# Nanobody changes at the helix and strand surface of a DUF503 protein

Target, a DUF503 domain-containing protein from Candidatus Coatesbacteria: MLYVGVLEAELFIPEARSKKERRRVVNSLKERARSRYKIAAAEVGDADRLQAATLAFATAAGSCTTVEETLDTIERLVYSGEAEVTWIRRAVRSAEELWD

Starting nanobody: EVQLVESGGGLVQAGGSLGLSCSASGLTVSNYAMGWYRQAPGKQREFVARILGTFKTDYADTVKGRFTISRDNAKNTVYLQMNSLKPEDTAVYYCSSSLSPDETYWGQGTLVTVSS

Backbone model:
């Protein structure tokens, strides 16, 4: 059965003093999620905030457990970065919840 | 509709222990940041503890080493275990859920009284 997992994290980037520095931190996280774990990643929300960013991640698998483990991996990734995670939410949905 | 219902408050002597529960409905506790705050009479509501995501817990300095926040996803319930209680811990304790950075829900509160 199809399961889809999503995670949203709000980041505080205390060392971002320019939009270039902010972009480097945000892009580093997005690229690590994509290349190392093959996870969809995107910045969402208001990108004009210099020291704050919202990142969204998504993954799909044939079991709920695999999706949950992938979301756990994403959580560890965002906590390991230069940014402080100030807020987070996550969810897993099944095919039955998606295909109405 | 999100509802948070605290229970487990009461009177306890200094040095004692007490466990609080927060039963949630209208949300899944494992999906959101969950926390405990407290408010003593005449004081502002202050942070006590939170679970941020799956792995991160944060505590106020005044309760570190004495209080433990935990979660039971099957019961959709968050707990606060309070050990080595002091009279200064006397307060109404509130469960909180942060659905987004700007959207926080609160329970009705449960009174904890620590007598010396």
């Amino acid at each position: 059965m199809l399961y889809v997992g999503v995670l949203e994290a709000e980041l505080f980037i205390p060392e971002a003093r320019s939009k270039k520095e902010r972009r480097r931190v945000v892009n580093s996280l997005k690229e690590r999620a994509r290349s190392r774990y093959k996870i969809a990643a995107a910045e969402v929300g208001d990108a004009d905030r210099l020291q704050a960013a919202t990142l969204a991640f998504a993954t799909a698998a044939g079991s709920c457990t695999t999706v949950e483990e992938t979301l756990d991996t994403i959580e560890r990734l965002v906590y390991s970065g230069e940014a402080e995670v100030t807020w987070i939410r996550r969810a897993v949905r099944s095919a039955e919840e998606l295909w109405d | 509709e999100v509802q948070l219902v605290e229970s487990g408050g009461g009177l306890v002597q200094a040095g004692g222990s007490l466990g609080l529960s927060c039963s949630a409905s209208g949300l899944t506790v494992s999906n959101y940041a969950m926390g405990w705050y407290r408010q003593a009479p005449g004081k502002q509501r202050e942070f006590v503890a939170r679970i941020l995501g799956t792995f991160k817990t944060d505590y106020a300095d005044t309760v570190k080493g004495r209080f433990t926040i935990s979660r039971d996803n099957a019961k959709n319930t968050v707990y606060l275990q309070m050990n080595s209680l002091k009279p200064e811990d006397t307060a109404v304790y509130y469960c909180s859920s942060s659905l987004s950075p700007d959207e926080t829900y609160w329970g009705q509160g449960t009174l904890v009284t620590v007598s010396s």

Numbering is sequential along each chain, not by an antibody scheme. The site combines a target helix (D72, E75, R76, Y79) with a strand running from V85 to A91, plus nearby E10. The binder's CDR2 spans helix and strand, while CDR1 and CDR3 meet the strand region. All structures and binding effects described here are computed, not measured.

## Trial 1: Y32D + S100Q

With Y32D + S100Q, the nanobody is far less likely to bind, by the model. In the starting design, Y32 rests against target R89 and S100 against target W87. The variant has no reliable placement. Aspartate could complement arginine's charge but lacks tyrosine's broad packing surface, although either change may be responsible.

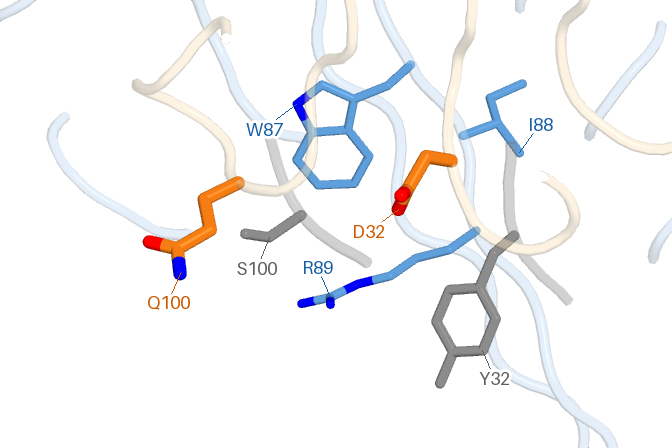
Y32D + S100Q near target W87, I88 and R89, with old side chains gray, new ones orange and target residues blue. These views use one predicted model apiece and draw its polar contacts as dashes; some don't hold up in repeat predictions, and the text doesn't count them.

## Trial 2: L52M + K56R + L99V

L52M + K56R + L99V is predicted to improve binding and becomes the current lead. In CDR2, M52 gives up leucine's contacts with target Y79, keeps those with V85, T86 and W87, and reaches I88. Binder R56 still lies against Y79 and adds a hydrogen bond to the target V85 backbone, plausibly through arginine's longer reach. V99 preserves the backbone hydrogen bond to target R89. The gain cannot be assigned to one change.

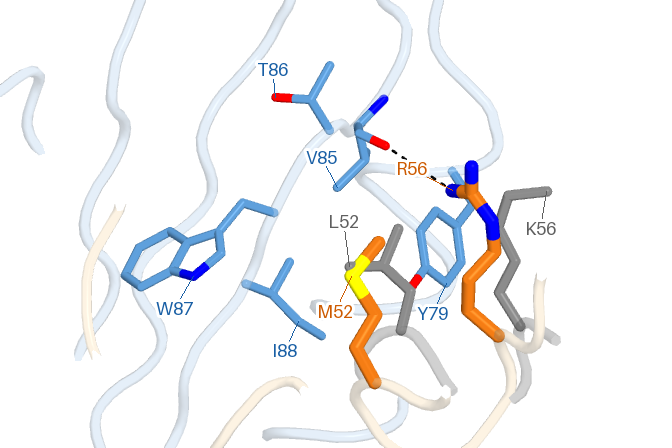
L52M and K56R beside target Y79 and V85 through I88.

## Trial 3: N31T + T54R

The modelled interface improves with N31T + T54R, and both are carried forward. Binder T31 keeps the backbone pairing with target R90 but loses asparagine's packing against R90 and A91. R54 replaces threonine's hydrogen bonds to target D72 and R90 with salt bridges to E68 and D72. This acidic helix plausibly rewards a positive charge despite nearby R90, though the changes are not separated. Binder R56 loses its bond to target V85.

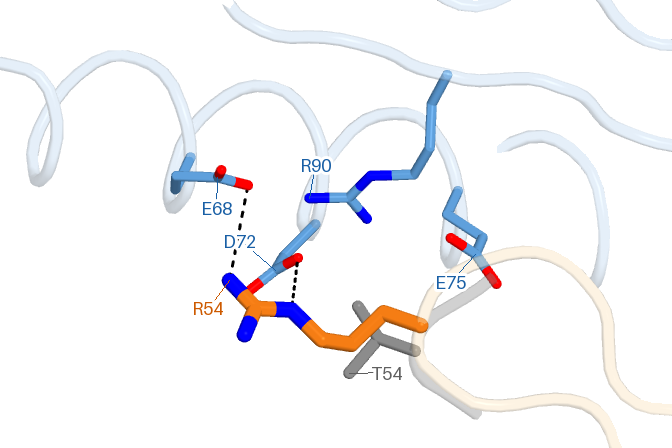
T54R among target E68, D72, E75 and R90.

## Trial 4: T31I + G53D + R54L

T31I + G53D + R54L is predicted to bind much worse, and no dependable pose emerges. Leucine cannot form the salt bridges of binder R54. Aspartate also adds bulk and negative charge where G53 only grazes target E75, I88 and R90. Either could matter, as could isoleucine beside the CDR1 backbone pairing.

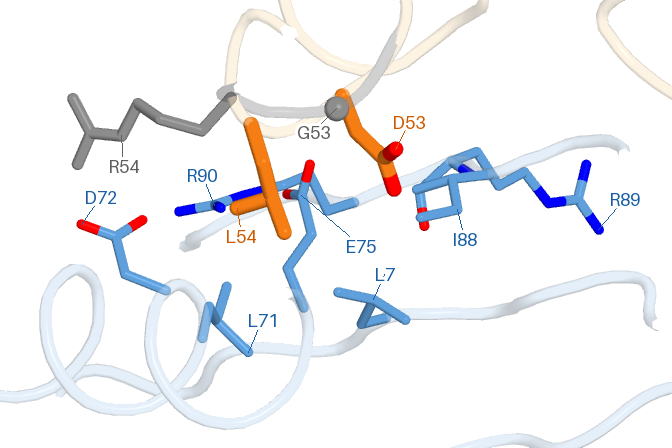
G53D and R54L, laid onto the earlier pose, near target D72, E75, I88 and R90.

## Trial 5: P101E

P101E alone causes the modelled interface to deteriorate sharply. The CDR3 proline packs against target E10 and W87. Glutamate instead finds a salt bridge to target R49 and a hydrogen bond to target T54, but sits near the like-charged E10. The binder also loses the bond from S98 to target W87 and the bridge from R54 to target E68. Repulsion and lost packing probably outweigh the new polar contacts.

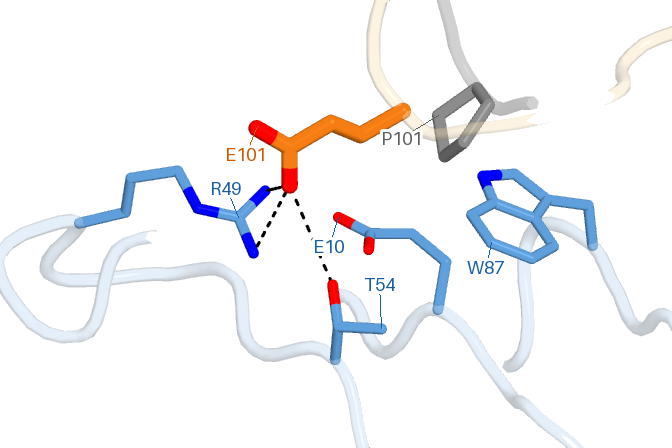
P101E with target E10, R49, T54 and W87.

## Trial 6: R56P

R56P is predicted to impair binding severely, leaving the nanobody without a settled position. Binder R56 lies against the ring of target Y79. Proline probably cannot reproduce that packing, and its constrained backbone may distort CDR2.

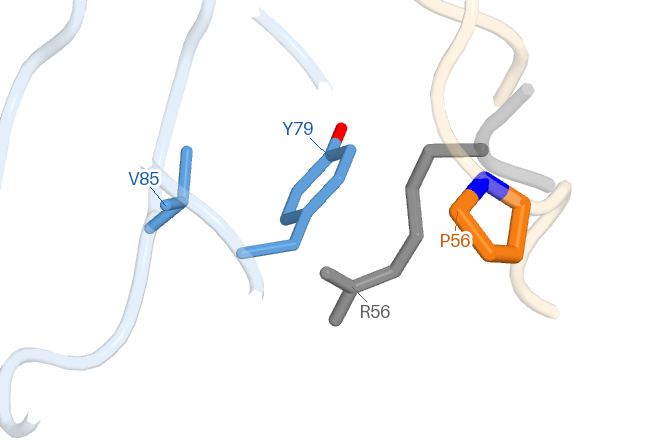
R56P, laid onto the earlier pose, beside target Y79 and V85.

## Trial 7: G53E

By the model, G53E makes binding far less likely. Binder G53 makes only glancing contact with target E75, I88 and R90, yet the variant cannot be placed reliably. Glutamate may crowd the space between helix and strand, repel E75, or disfavor a turn that needs glycine.

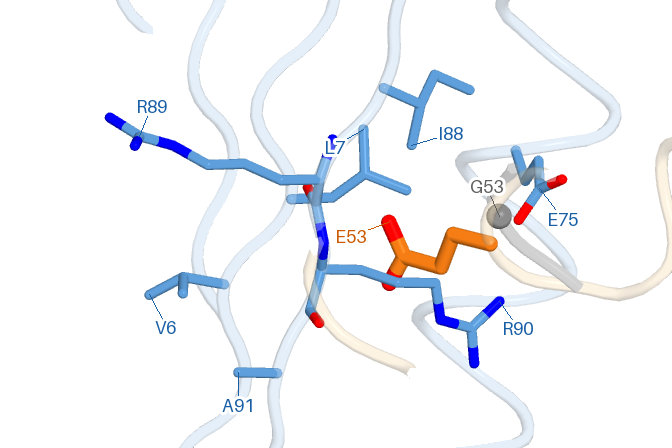
G53E, laid onto the earlier pose, near target E75 and I88 through A91.

## Trial 8: M52E + R54K + V99I

Predicted binding is much worse for M52E + R54K + V99I, whose pose is uncertain. Glutamate puts a charge where binder M52 packs against target T86 and W87, a plausible penalty. Lysine retains the charge of binder R54 but not its hydrogen-bonding geometry. Neither effect is separable from that of V99I.

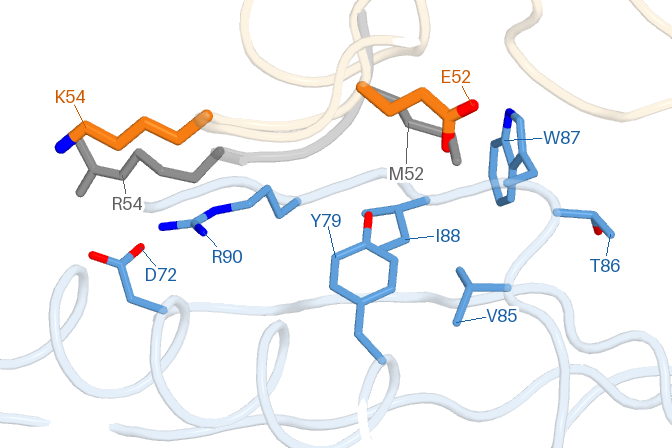
M52E and R54K, laid onto the earlier pose, near target D72, T86, W87 and R90.

## Trial 9: T31N + R56Y

T31N + R56Y is predicted to bind worse than the current lead. Binder N31 regains its packing against target R90 and A91, and Y56 still contacts target Y79. These contacts do not explain the decline.

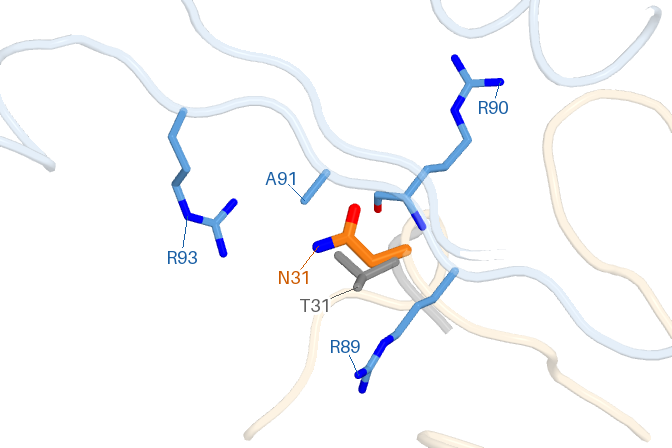
T31N beside target R89, R90, A91 and R93.

## Trial 10: R54L + F55Y + D102Y

R54L + F55Y + D102Y greatly impairs predicted binding and yields no trustworthy pose. The salt bridges of binder R54 are again removed, a likely contributor. Tyrosine adds a hydroxyl where F55 lies against target D72, E75 and R76, while binder D102 has no persistent target contact to lose.

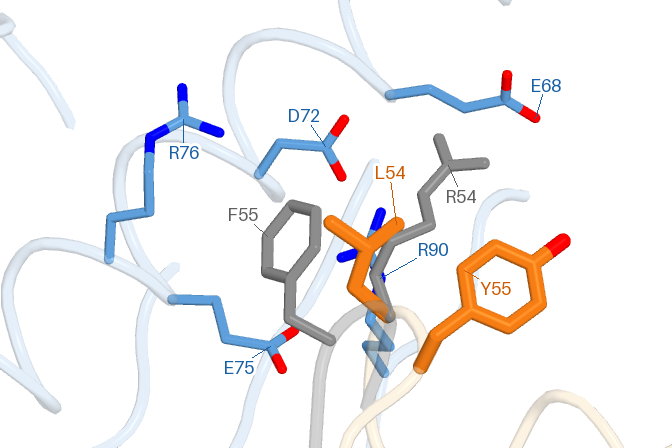
R54L and F55Y with target E68, D72, E75, R76 and R90.

## Trial 11: S30G + S98G + V99I

The modelled interface deteriorates with S30G + S98G + V99I. Binder position 30 still brushes target R90, and positions 98 and 99 keep their backbone hydrogen bonds to target W87 and R89. The contacts offer no explanation, though glycines may loosen the loops.

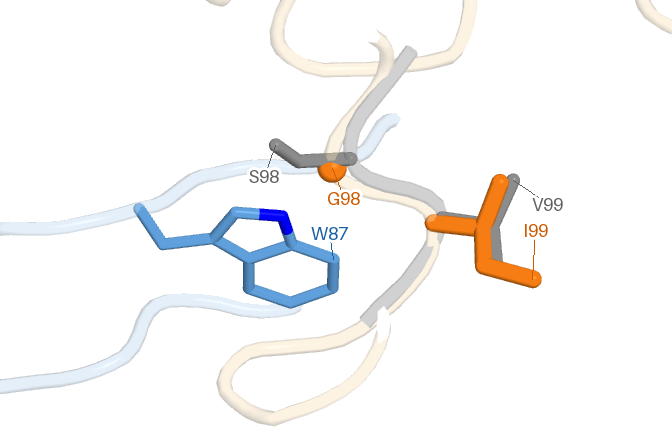
S98G and V99I near target W87.

## Trial 12: M52L

M52L leaves predicted binding about the same, so methionine stays. Leucine keeps the packing against target T86 and W87, adds V85 and I88, and forms a backbone hydrogen bond to Y79. Binder R50 and R56 also gain bonds to the target backbone. Either hydrophobic residue seems adequate, and extra contacts need not bring a predicted gain.

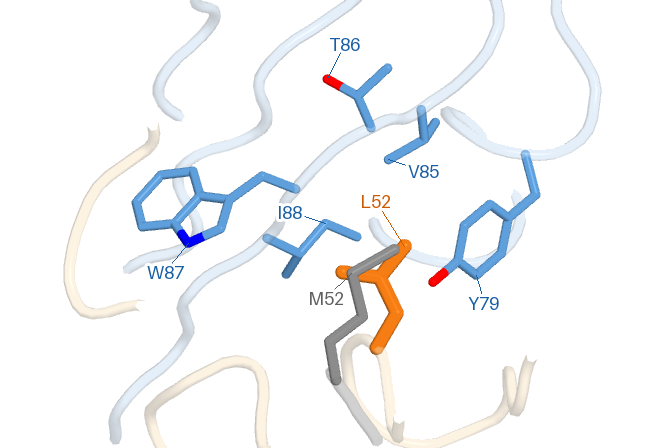
M52L against target Y79 and V85 through I88.

## Trial 13: Y32W + V99A

With Y32W + V99A, the design is predicted to bind far worse. Although larger than tyrosine, binder W32 only skims target R89, and A99 loses the backbone hydrogen bond to that residue. Alanine has the same backbone groups as valine, which suggests a shift in how the loop sits.

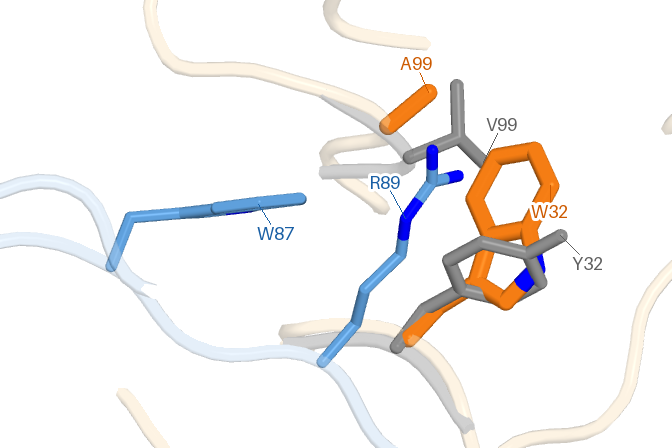
Y32W and V99A near target W87 and R89.

## Trial 14: M52E + R54Q

M52E + R54Q is much less likely to bind, by the model, and lacks a credible pose. Glutamate again replaces the binder's hydrophobic contact with target T86 and W87, while neutral glutamine cannot form salt bridges to target E68 and D72. Either loss could suffice.

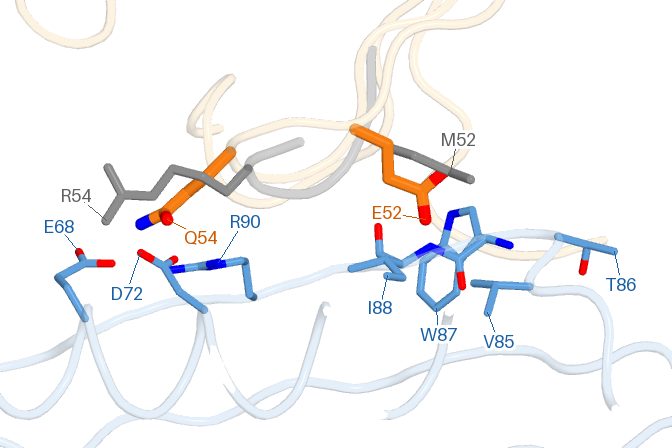
M52E and R54Q, laid onto the earlier pose, near target E68, D72, T86 and W87.

## Trial 15: A33P

A33P is predicted to bind better and becomes the current lead. In CDR1, alanine hardly reaches target W87 and I88, whereas proline packs against both. Binder R50 and R56 gain hydrogen bonds to the backbone of target T86 and V85, respectively, and S98 adds one to W87. The ring plausibly fills a nonpolar gap and steadies the loop.

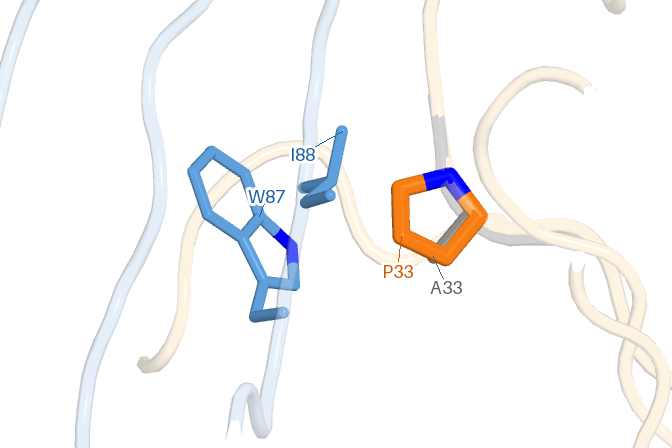
A33P against target W87 and I88.

## Trial 16: R54M + S100D

R54M + S100D is predicted to impair binding greatly, with no well-defined complex. Methionine keeps much of the length of binder R54 but cannot make its salt bridge to target D72. Aspartate adds a charge where S100 lightly touches target W87, which may also contribute.

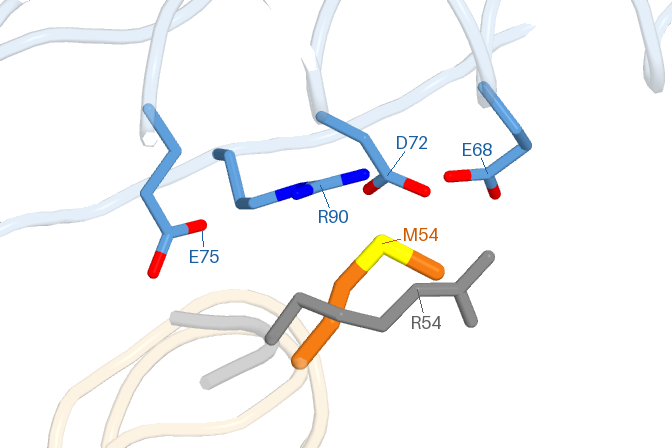
R54M, laid onto the earlier pose, near target E68, D72, E75 and R90.

## Trial 17: R54S

R54S alone makes the design far less likely to bind, by the model, and its placement becomes unreliable. Serine presumably sacrifices both the salt bridge and the packing against target D72. Threonine supports a pose in the earlier designs, so positive charge is not an absolute requirement, but this lead appears to depend on arginine.

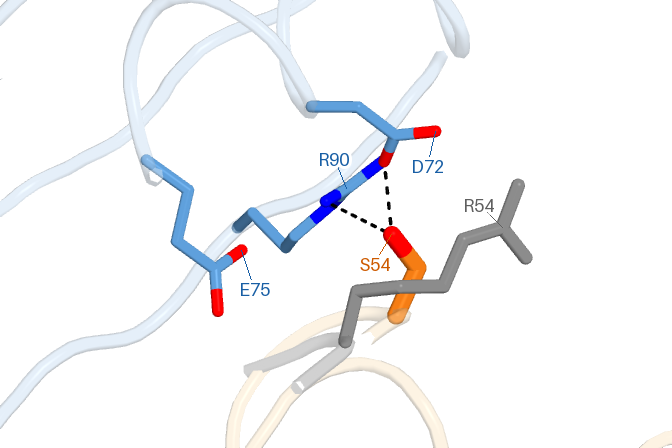
R54S near target D72, E75 and R90.

## Final design and target preferences

The best design comes from trial 15 and carries N31T + A33P + L52M + T54R + K56R + L99V. It is predicted to bind far better than the start, with a confidently modelled interface.

Final nanobody: EVQLVESGGGLVQAGGSLGLSCSASGLTVSTYPMGWYRQAPGKQREFVARIMGRFRTDYADTVKGRFTISRDNAKNTVYLQMNSLKPEDTAVYYCSSSVSPDETYWGQGTLVTVSS

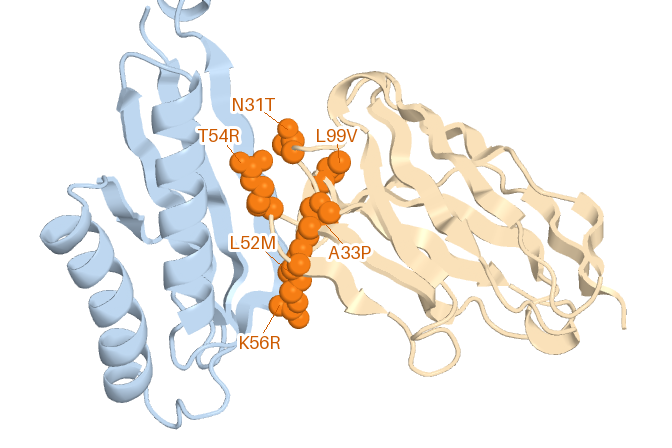
The final complex, with target pale blue, binder pale orange and changed side chains as orange spheres.

Along the target strand, the predictions favor nonpolar packing around W87 from binder P33, P101 and methionine or leucine at 52. Binder T31, S98 and V99 supply backbone hydrogen bonds, R50 bonds to the target T86 backbone, and Y32 covers target R89. Along the helix, they favor binder R54 paired with target D72, F55 lying across the surface, and R56 against target Y79, with glycine retained at 53.

They disfavor glutamate at binder 53 or 101, proline at 56 and serine at 54. Acidic residues at 32, 52 and 100 also merit caution, although these appear only in combined changes.